Student: How does an antibody grip a site where oily side chains lie among charged ones and the backbone of a strand offers hydrogen bonds? It has to cover the first without stranding the polar groups. The target is a RelE/ParE family plasmid stabilization system protein from Capnocytophaga.

Target sequence: MEVNWTNEAIESLRETLSYWSERNHSDVYSNKIIDEVESIETFLKEKPTQLSRFIEKIKLYKILIMKGKFALYYDFIEEENVIIIKFFRSTKQKPIGE

Starting antibody Fv: VH: QVQLVQSGAEVKKPGSSVKVSCKASGYYFNVNAISWVRQAPGQGLEYLGYIDTADGETNYNEKFKGRVTITADKSTSTAYMELSSLRSEDTAVYYCARIANGFFDGDALNVWGQGTMVTVSS VL: DVVMTQSPLSLPVTLGQPASISCRSSQSLDNLYGSDHLNWFQQRPGQSPRRLIYKTSDRASGVPDRFSGSGSGTDFTLKISRVEAEDVGVYYCMQTRQYPYTFGQGTKLEIK

Predicted starting complex, target first:
Amino acid sequence: MEVNWTNEAIESLRETLSYWSERNHSDVYSNKIIDEVESIETFLKEKPTQLSRFIEKIKLYKILIMKGKFALYYDFIEEENVIIIKFFRSTKQKPIGE
Amino acid sequence: QVQLVQSGAEVKKPGSSVKVSCKASGYYFNVNAISWVRQAPGQGLEYLGYIDTADGETNYNEKFKGRVTITADKSTSTAYMELSSLRSEDTAVYYCARIANGFFDGDALNVWGQGTMVTVSS
Amino acid sequence: DVVMTQSPLSLPVTLGQPASISCRSSQSLDNLYGSDHLNWFQQRPGQSPRRLIYKTSDRASGVPDRFSGSGSGTDFTLKISRVEAEDVGVYYCMQTRQYPYTFGQGTKLEIK
């Protein structure tokens, strides 16, 4: 199982990490986000849909991290054995397709 | 089982063009970039550019002054590199190589084709 | 362009002994999460390059643990703890900090 990211998703995560590091004058919270995103990548490789909600309007799975403060939106293409992370967002933003 | 298989060797005259194919298998072609790298005989590696197979975006090494064109055909999972206005110094082995687009793995050039020898001679 | 400079360019080594290859970049390769932009490749005679190390120190799948990478900023090192006959070839560092990706000149490892 491969996990790939769109350029948009990579940039969104990078921007979020920079925002919190600058706001906090510390990388501690940003490093926690990174650790949890990496753990979720590993989890999805084994159980791609177990803890996720499918959003019909946009045809993507959604999984929450950091006690619900952020969301990853991804496509799971079972026949190709691949996960594509398409969006990373704060849950204070407007939900995609909801 | 990820594979990149390239077209066969070519002999070309100066001023002509060459188009090398790179057929991908064993993964979802539409989410990765394909890069092209060349190696002149006895020399090091030189990066030519890439195509993002998801959206068709390309980036070329300006050293080649617009002589390189990289394309992809999603229906056949094949990338192509065309080099025009060939010179003798373009004699090299041309490789395609995959970039997996991930946040953590920095997965640049993780799978390489077998190489295609292009010889430019009068 | 980021210039990558390897040393030595020729590395004769006695079988079973360690080997070390240096790579220096003209710009820092650091990012927020370490030096994720430095890779090492091995090219055996007559073969395509293969990736050995990515993210400065992470071994690619199937690469023996006698290979290790280290470094940060502008200075990086590939080490082979005990050279074996199959290690003969040319070793390249490559930066992915910015396009175009650029390689070092290569280090030819030979058994003396």

Tutor: The structures and binding outcomes we discuss are all computed, not measured. Numbering is sequential along each chain. Each round modifies the incumbent, the best design so far.

Student: What comes of heavy p.Tyr28Phe and p.Asn101Leu with light p.Tyr33Met?

Tutor: Predicted binding is far weaker. In the starting design, heavy Tyr28 in CDR-H1 rests on target Ile77, Glu80, Val82 and Ile84. Heavy Asn101 in CDR-H3 hydrogen-bonds to target Trp5 and Asn7, and light Tyr33 in CDR-L1 covers target Leu17 and Ile34. Losing their polar groups or the light-chain ring may matter, but the variant has no reliable pose to show which.

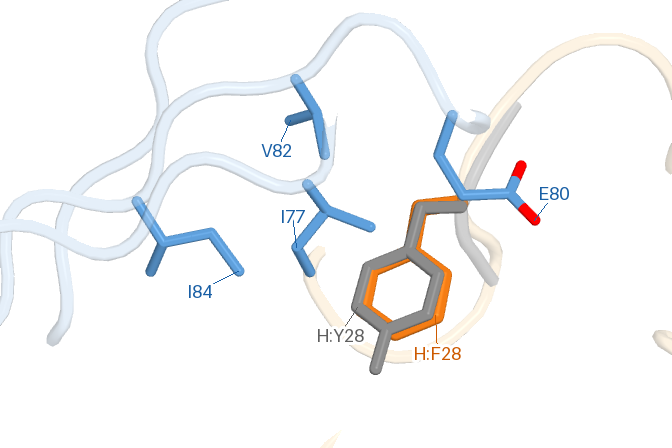
Heavy p.Tyr28Phe, with the old side chain gray, the new one orange, and target Ile77, Glu80, Val82 and Ile84 blue. Each close-up shows one of several predicted models, with close polar atoms joined by dashes; the text follows the consensus of the predictions, so the two can differ.

Student: And heavy p.Val31Thr and p.Phe103Ile with light p.Leu32Tyr?

Tutor: Much weaker predicted binding results. Heavy Val31 normally meets target Asn4 and Ile84, heavy Phe103 lies against target Trp5, Ile10 and Leu13, and light Leu32 has no steady partner. Disturbed nonpolar packing is plausible, though the new contacts are uncertain.

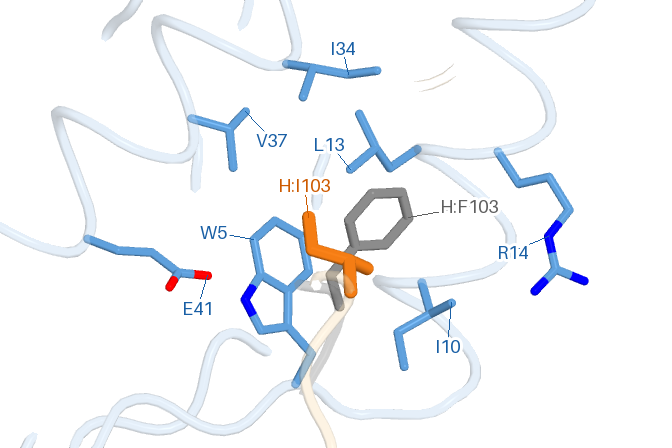
Heavy p.Phe103Ile among target residues including Trp5, Ile10 and Leu13.

Student: What about heavy p.Asn101Gln with light p.Tyr33Leu?

Tutor: Predicted binding is weaker. Glutamine extends the amide that bonds to target Trp5 and Asn7, while leucine replaces a flat ring against target Leu17 and Ile34. Either might fit less well, but the antibody cannot be placed with confidence.

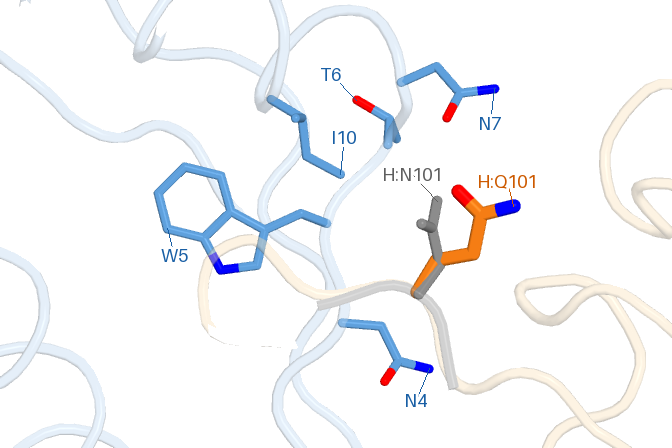
Heavy p.Asn101Gln beside target Asn4, Trp5, Thr6, Asn7 and Ile10.

Student: Suppose the only substitution is heavy p.Asn101Ile.

Tutor: That weakens predicted binding. Isoleucine cannot make asparagine's side-chain hydrogen bonds, and its branching may hinder backbone pairing with target Trp5. This is inference, since no dependable pose emerges.

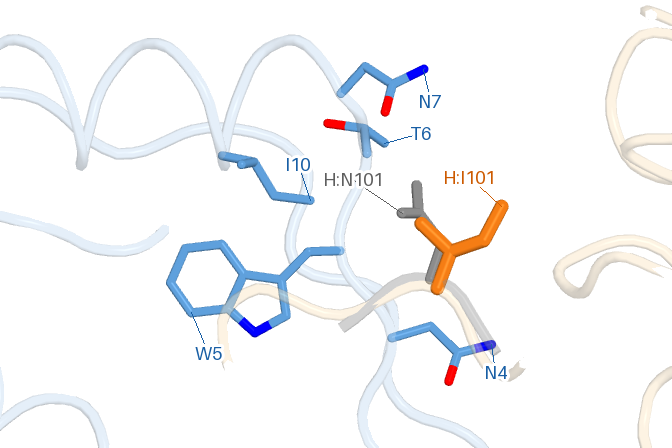
Heavy p.Asn101Ile with target Asn4, Trp5, Thr6, Asn7 and Ile10.

Student: How does heavy p.Gly102Lys fare with light p.Tyr33Asn?

Tutor: Predicted binding is about the same, so the incumbent stays. Heavy Gly102 only grazes target Trp5 and Ile10, whereas lysine lies against target Glu2 and forms a salt bridge. However, light Asn33 gives up the tyrosine's packing, heavy Tyr28 loses target Glu80, and heavy Val31 loses target Ile84. Gains and losses may cancel.

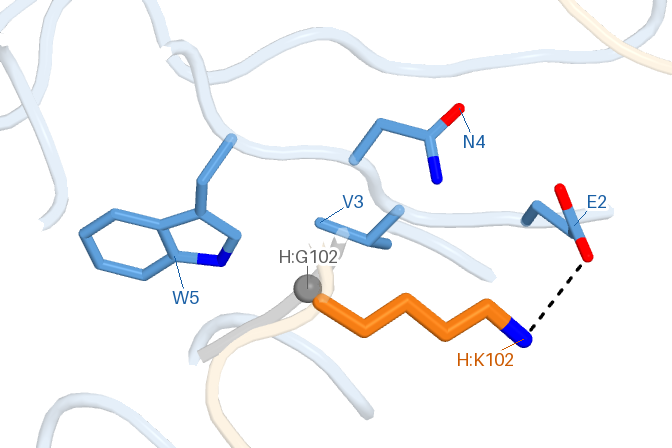
Heavy p.Gly102Lys near target Glu2, Val3, Asn4 and Trp5.

Student: What of heavy p.Tyr28Val with p.Phe103Leu?

Tutor: The pair makes predicted binding far weaker. Smaller aliphatic groups replace the rings by target Ile77 and Ile84 and by target Trp5 and Leu13. They may cover these patches poorly, but no trustworthy pose separates their effects.

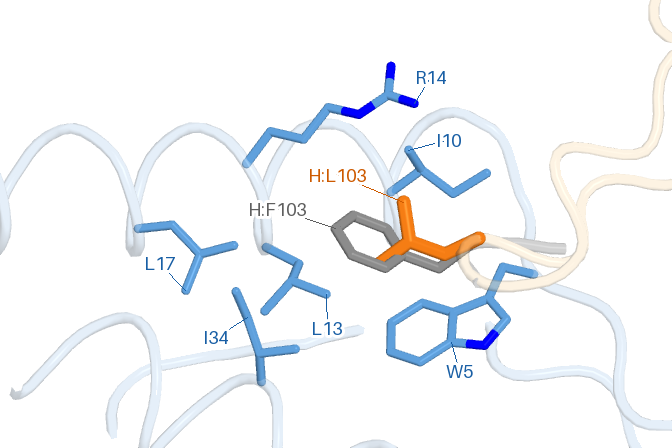
Heavy p.Phe103Leu with target residues including Trp5, Ile10 and Leu13.

Student: And heavy p.Phe103Tyr with light p.Leu29Val and p.Tyr33Leu?

Tutor: Again predicted binding is much weaker. Heavy Tyr103 brings a hydroxyl to a nonpolar patch, and the light-chain ring over target Leu17 and Ile34 disappears. Light Leu29 has no steady contact to lose. With the pose unresolved, the cause stays open.

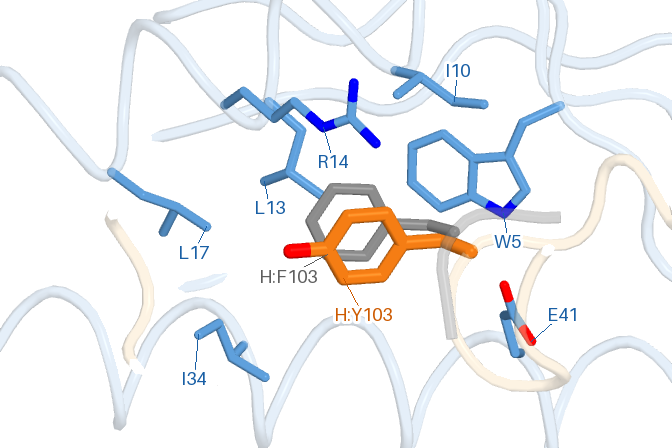
Heavy p.Phe103Tyr amid target residues including Trp5, Leu13, Leu17 and Ile34.

Student: What does heavy p.Phe104Tyr do alone?

Tutor: It leaves predicted binding far weaker. Heavy Phe104 in CDR-H3 lies along a target helix at Ile34, Val37, Glu38 and Glu41. The variant has no reliable placement, but I infer that this version of the loop cannot accommodate the added hydroxyl.

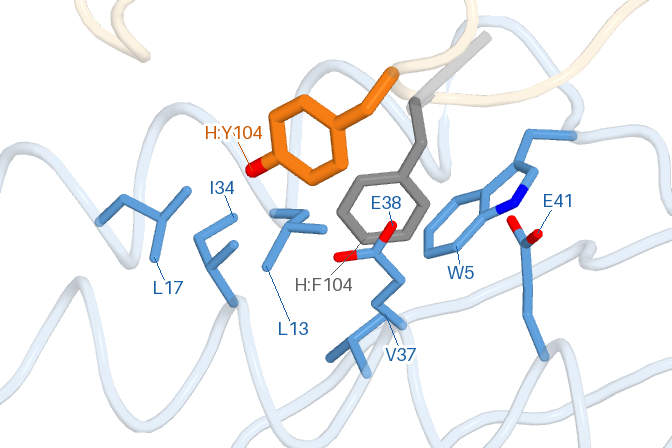
Heavy p.Phe104Tyr, laid onto the earlier design's pose, with target residues including Ile34, Val37, Glu38 and Glu41.

Student: How about light p.Asn31Asp?

Tutor: Predicted binding is stronger, and this becomes the incumbent. Neither residue at this CDR-L1 position touches the target steadily, although heavy Asn32 gains a hydrogen bond to target Asn4. The negative charge might act at a distance; local contacts do not explain the gain.

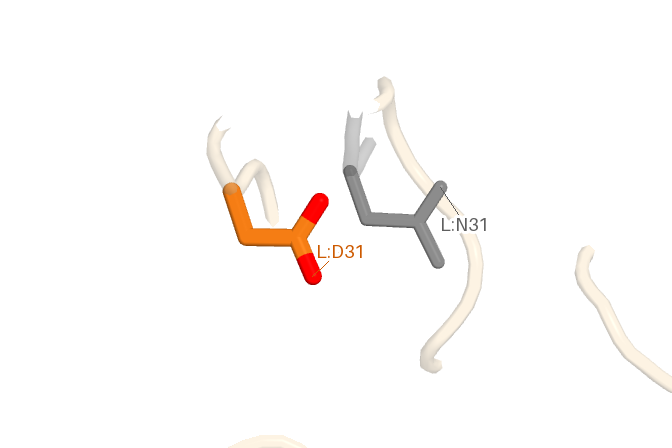
Light p.Asn31Asp, with no target residue close enough to draw.

Student: With that carried forward, what follows from heavy p.Val31Ile and p.Ala100Lys?

Tutor: Predicted binding strengthens, and both are kept. Heavy Ile31 retains target Asn4 and exchanges Ile84 for Thr6. Where heavy Ala100 has no steady contact, lysine reaches target Glu2 and hydrogen-bonds to the backbone of Val3. Heavy Asn101 also gains a backbone hydrogen bond to target Asn4. Together, the longer side chains seem to engage this strand more fully.

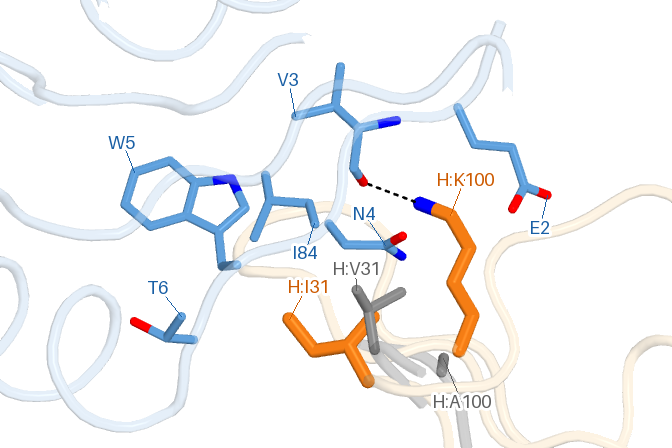
Heavy p.Val31Ile and p.Ala100Lys with target Glu2 through Thr6 and Ile84.

Student: What happens with heavy p.Asp52Ser and p.Asp105Leu?

Tutor: This round gives far weaker predicted binding. Heavy Asp52 in CDR-H2 brushes target Asn7, which serine does not, and heavy position 105 trades a faint touch on target Val3 for one on Arg14. Heavy Lys100 loses its bond to target Val3, and heavy Phe103 loses target Ile10. One or both substitutions may unsettle CDR-H3 indirectly.

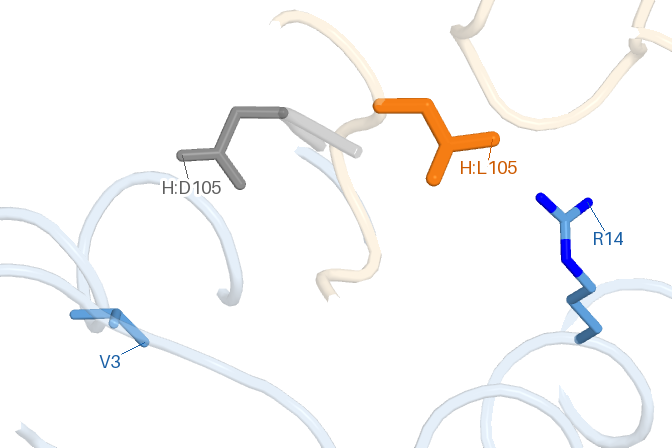
Heavy p.Asp105Leu with target Val3 and Arg14.

Student: And heavy p.Asn101Lys with p.Phe103Met?

Tutor: Stronger predicted binding makes this the incumbent. Heavy Lys101 preserves the hydrogen bonds to target Asn4, Trp5 and Asn7 and adds packing against Ile10. Heavy Met103 keeps target Trp5, Ile10 and Leu13, dropping the ring's contact with Arg14. Lysine's long stem and polar tip, and methionine's flexibility, may fit where earlier replacements do not, but neither earns separate credit.

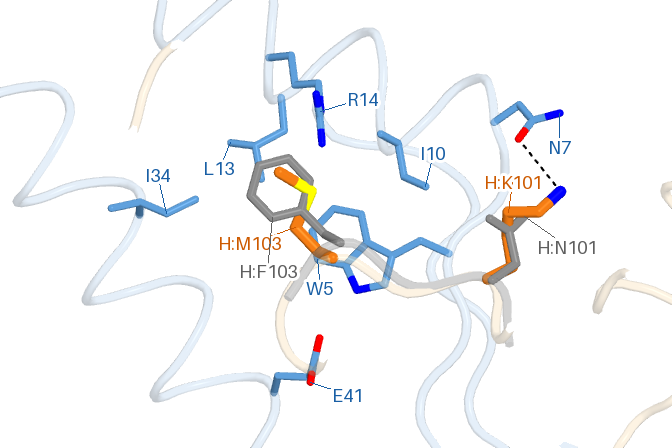
Heavy p.Phe103Met and p.Asn101Lys with target residues including Trp5, Asn7, Ile10 and Leu13.

Student: What about heavy p.Glu57Lys with p.Phe104Tyr?

Tutor: Predicted binding becomes much weaker. Heavy position 57 in CDR-H2 has no steady contact either way. Heavy Tyr104 merely skims target Ile34 and Glu38, losing phenylalanine's broad packing. Heavy Met103 gains target Val37 but loses Ile10, and heavy Lys101 loses its bond to target Asn4. The earlier single substitution points to tyrosine, though the charge reversal could contribute.

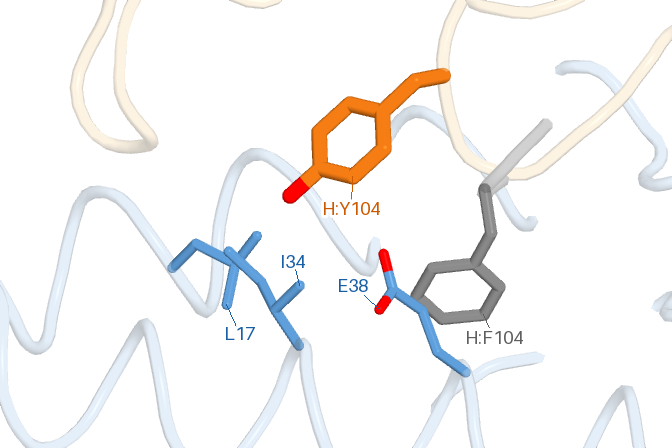
Heavy p.Phe104Tyr, with the old binder laid onto the new pose, beside target Leu17, Ile34 and Glu38.

Student: And heavy p.Gly56Asp?

Tutor: Predicted binding is essentially unchanged, and the substitution is not kept. This CDR-H2 position has no steady partner before or after. Heavy Lys101 loses its packing against target Ile10, apparently at little cost.

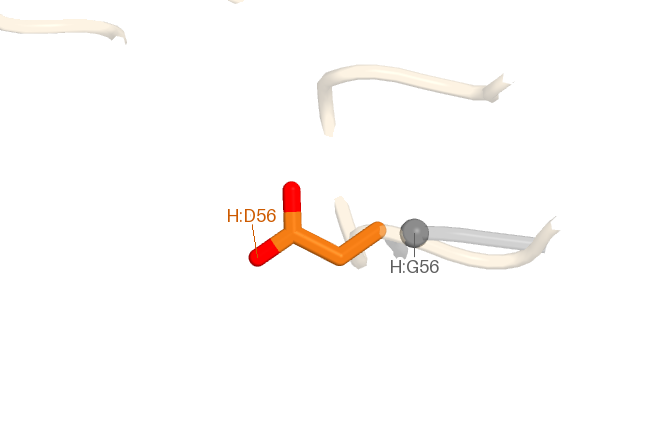
Heavy p.Gly56Asp, with no target residue near enough to show.

Student: What comes of heavy p.Gly102Thr, p.Phe104Tyr and p.Asp105Gly together?

Tutor: Predicted binding is stronger, and all three are kept. Heavy Tyr104 rests on target Ile34 and hydrogen-bonds to Glu38, giving up Val37 and Glu41. Heavy Thr102, like the glycine, only grazes the target, and heavy Gly105 brushes target Ile10 where aspartate has no steady contact. Heavy Met103 loses target Ile10 but gains Ile34, Val37 and Glu38, while heavy Lys101 loses its bond to target Asn4. Moving the flexible glycine along the loop may let the hydroxyl find a partner, although no variant isolates that effect.

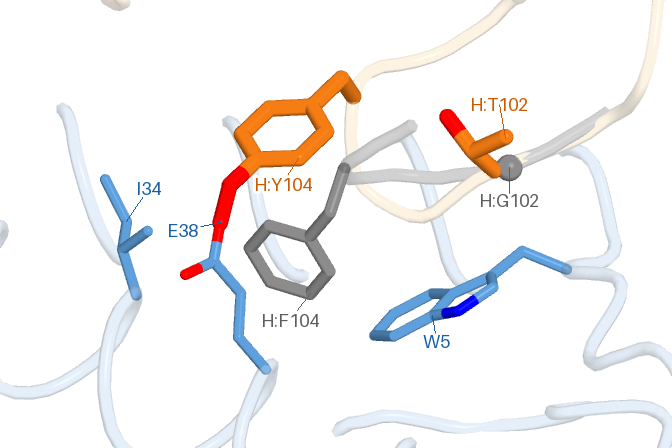
Heavy p.Phe104Tyr and p.Gly102Thr, with the old binder laid onto the new pose, beside target Trp5, Ile34 and Glu38.

Student: Which design is best overall?

Tutor: This incumbent, whose predicted binding is far stronger than the starting design's. It carries light p.Asn31Asp and heavy p.Val31Ile, p.Ala100Lys, p.Asn101Lys, p.Gly102Thr, p.Phe103Met, p.Phe104Tyr and p.Asp105Gly.

Final sequence: VH: QVQLVQSGAEVKKPGSSVKVSCKASGYYFNINAISWVRQAPGQGLEYLGYIDTADGETNYNEKFKGRVTITADKSTSTAYMELSSLRSEDTAVYYCARIKKTMYGGDALNVWGQGTMVTVSS VL: DVVMTQSPLSLPVTLGQPASISCRSSQSLDDLYGSDHLNWFQQRPGQSPRRLIYKTSDRASGVPDRFSGSGSGTDFTLKISRVEAEDVGVYYCMQTRQYPYTFGQGTKLEIK

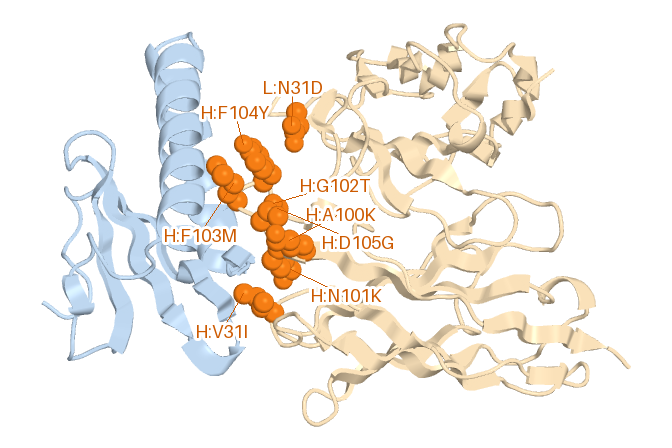
The final complex, with the target pale blue, the binder pale orange, and side chains that differ from the start as orange spheres.

Student: So what does this target want from a binder?

Tutor: The predictions favor a nonpolar center with polar partners around it. In the confidently modelled final interface, flexible heavy Met103 spans target Trp5, Leu13, Ile34 and Val37. Aromatic rings provide further cover: heavy Tyr104 on target Ile34, light Tyr33 on target Leu17 and Ile34, and heavy Tyr28 on target Ile77, Val82 and Ile84.

Along the target's first strand, they favor long basic side chains and hydrogen bonding. Heavy Arg98 and Lys100 meet target Glu2, heavy Ile31 and Asn32 meet target Asn4, and heavy Lys101 pairs with the backbone of target Trp5 while sharing nearby target Asn7 with heavy Asp52. Opposite charges suit the helices, where light Asp31 now forms a salt bridge with target Arg14, and light Lys55 with target Glu38.

The predictions argue against isoleucine at heavy 101, and against tyrosine at heavy 104 without the accompanying loop changes. Less certainly, because these come in combinations, they discourage replacing heavy Tyr28 or light Tyr33, putting isoleucine, leucine or tyrosine at heavy 103, and pairing serine at heavy 52 with leucine at heavy 105.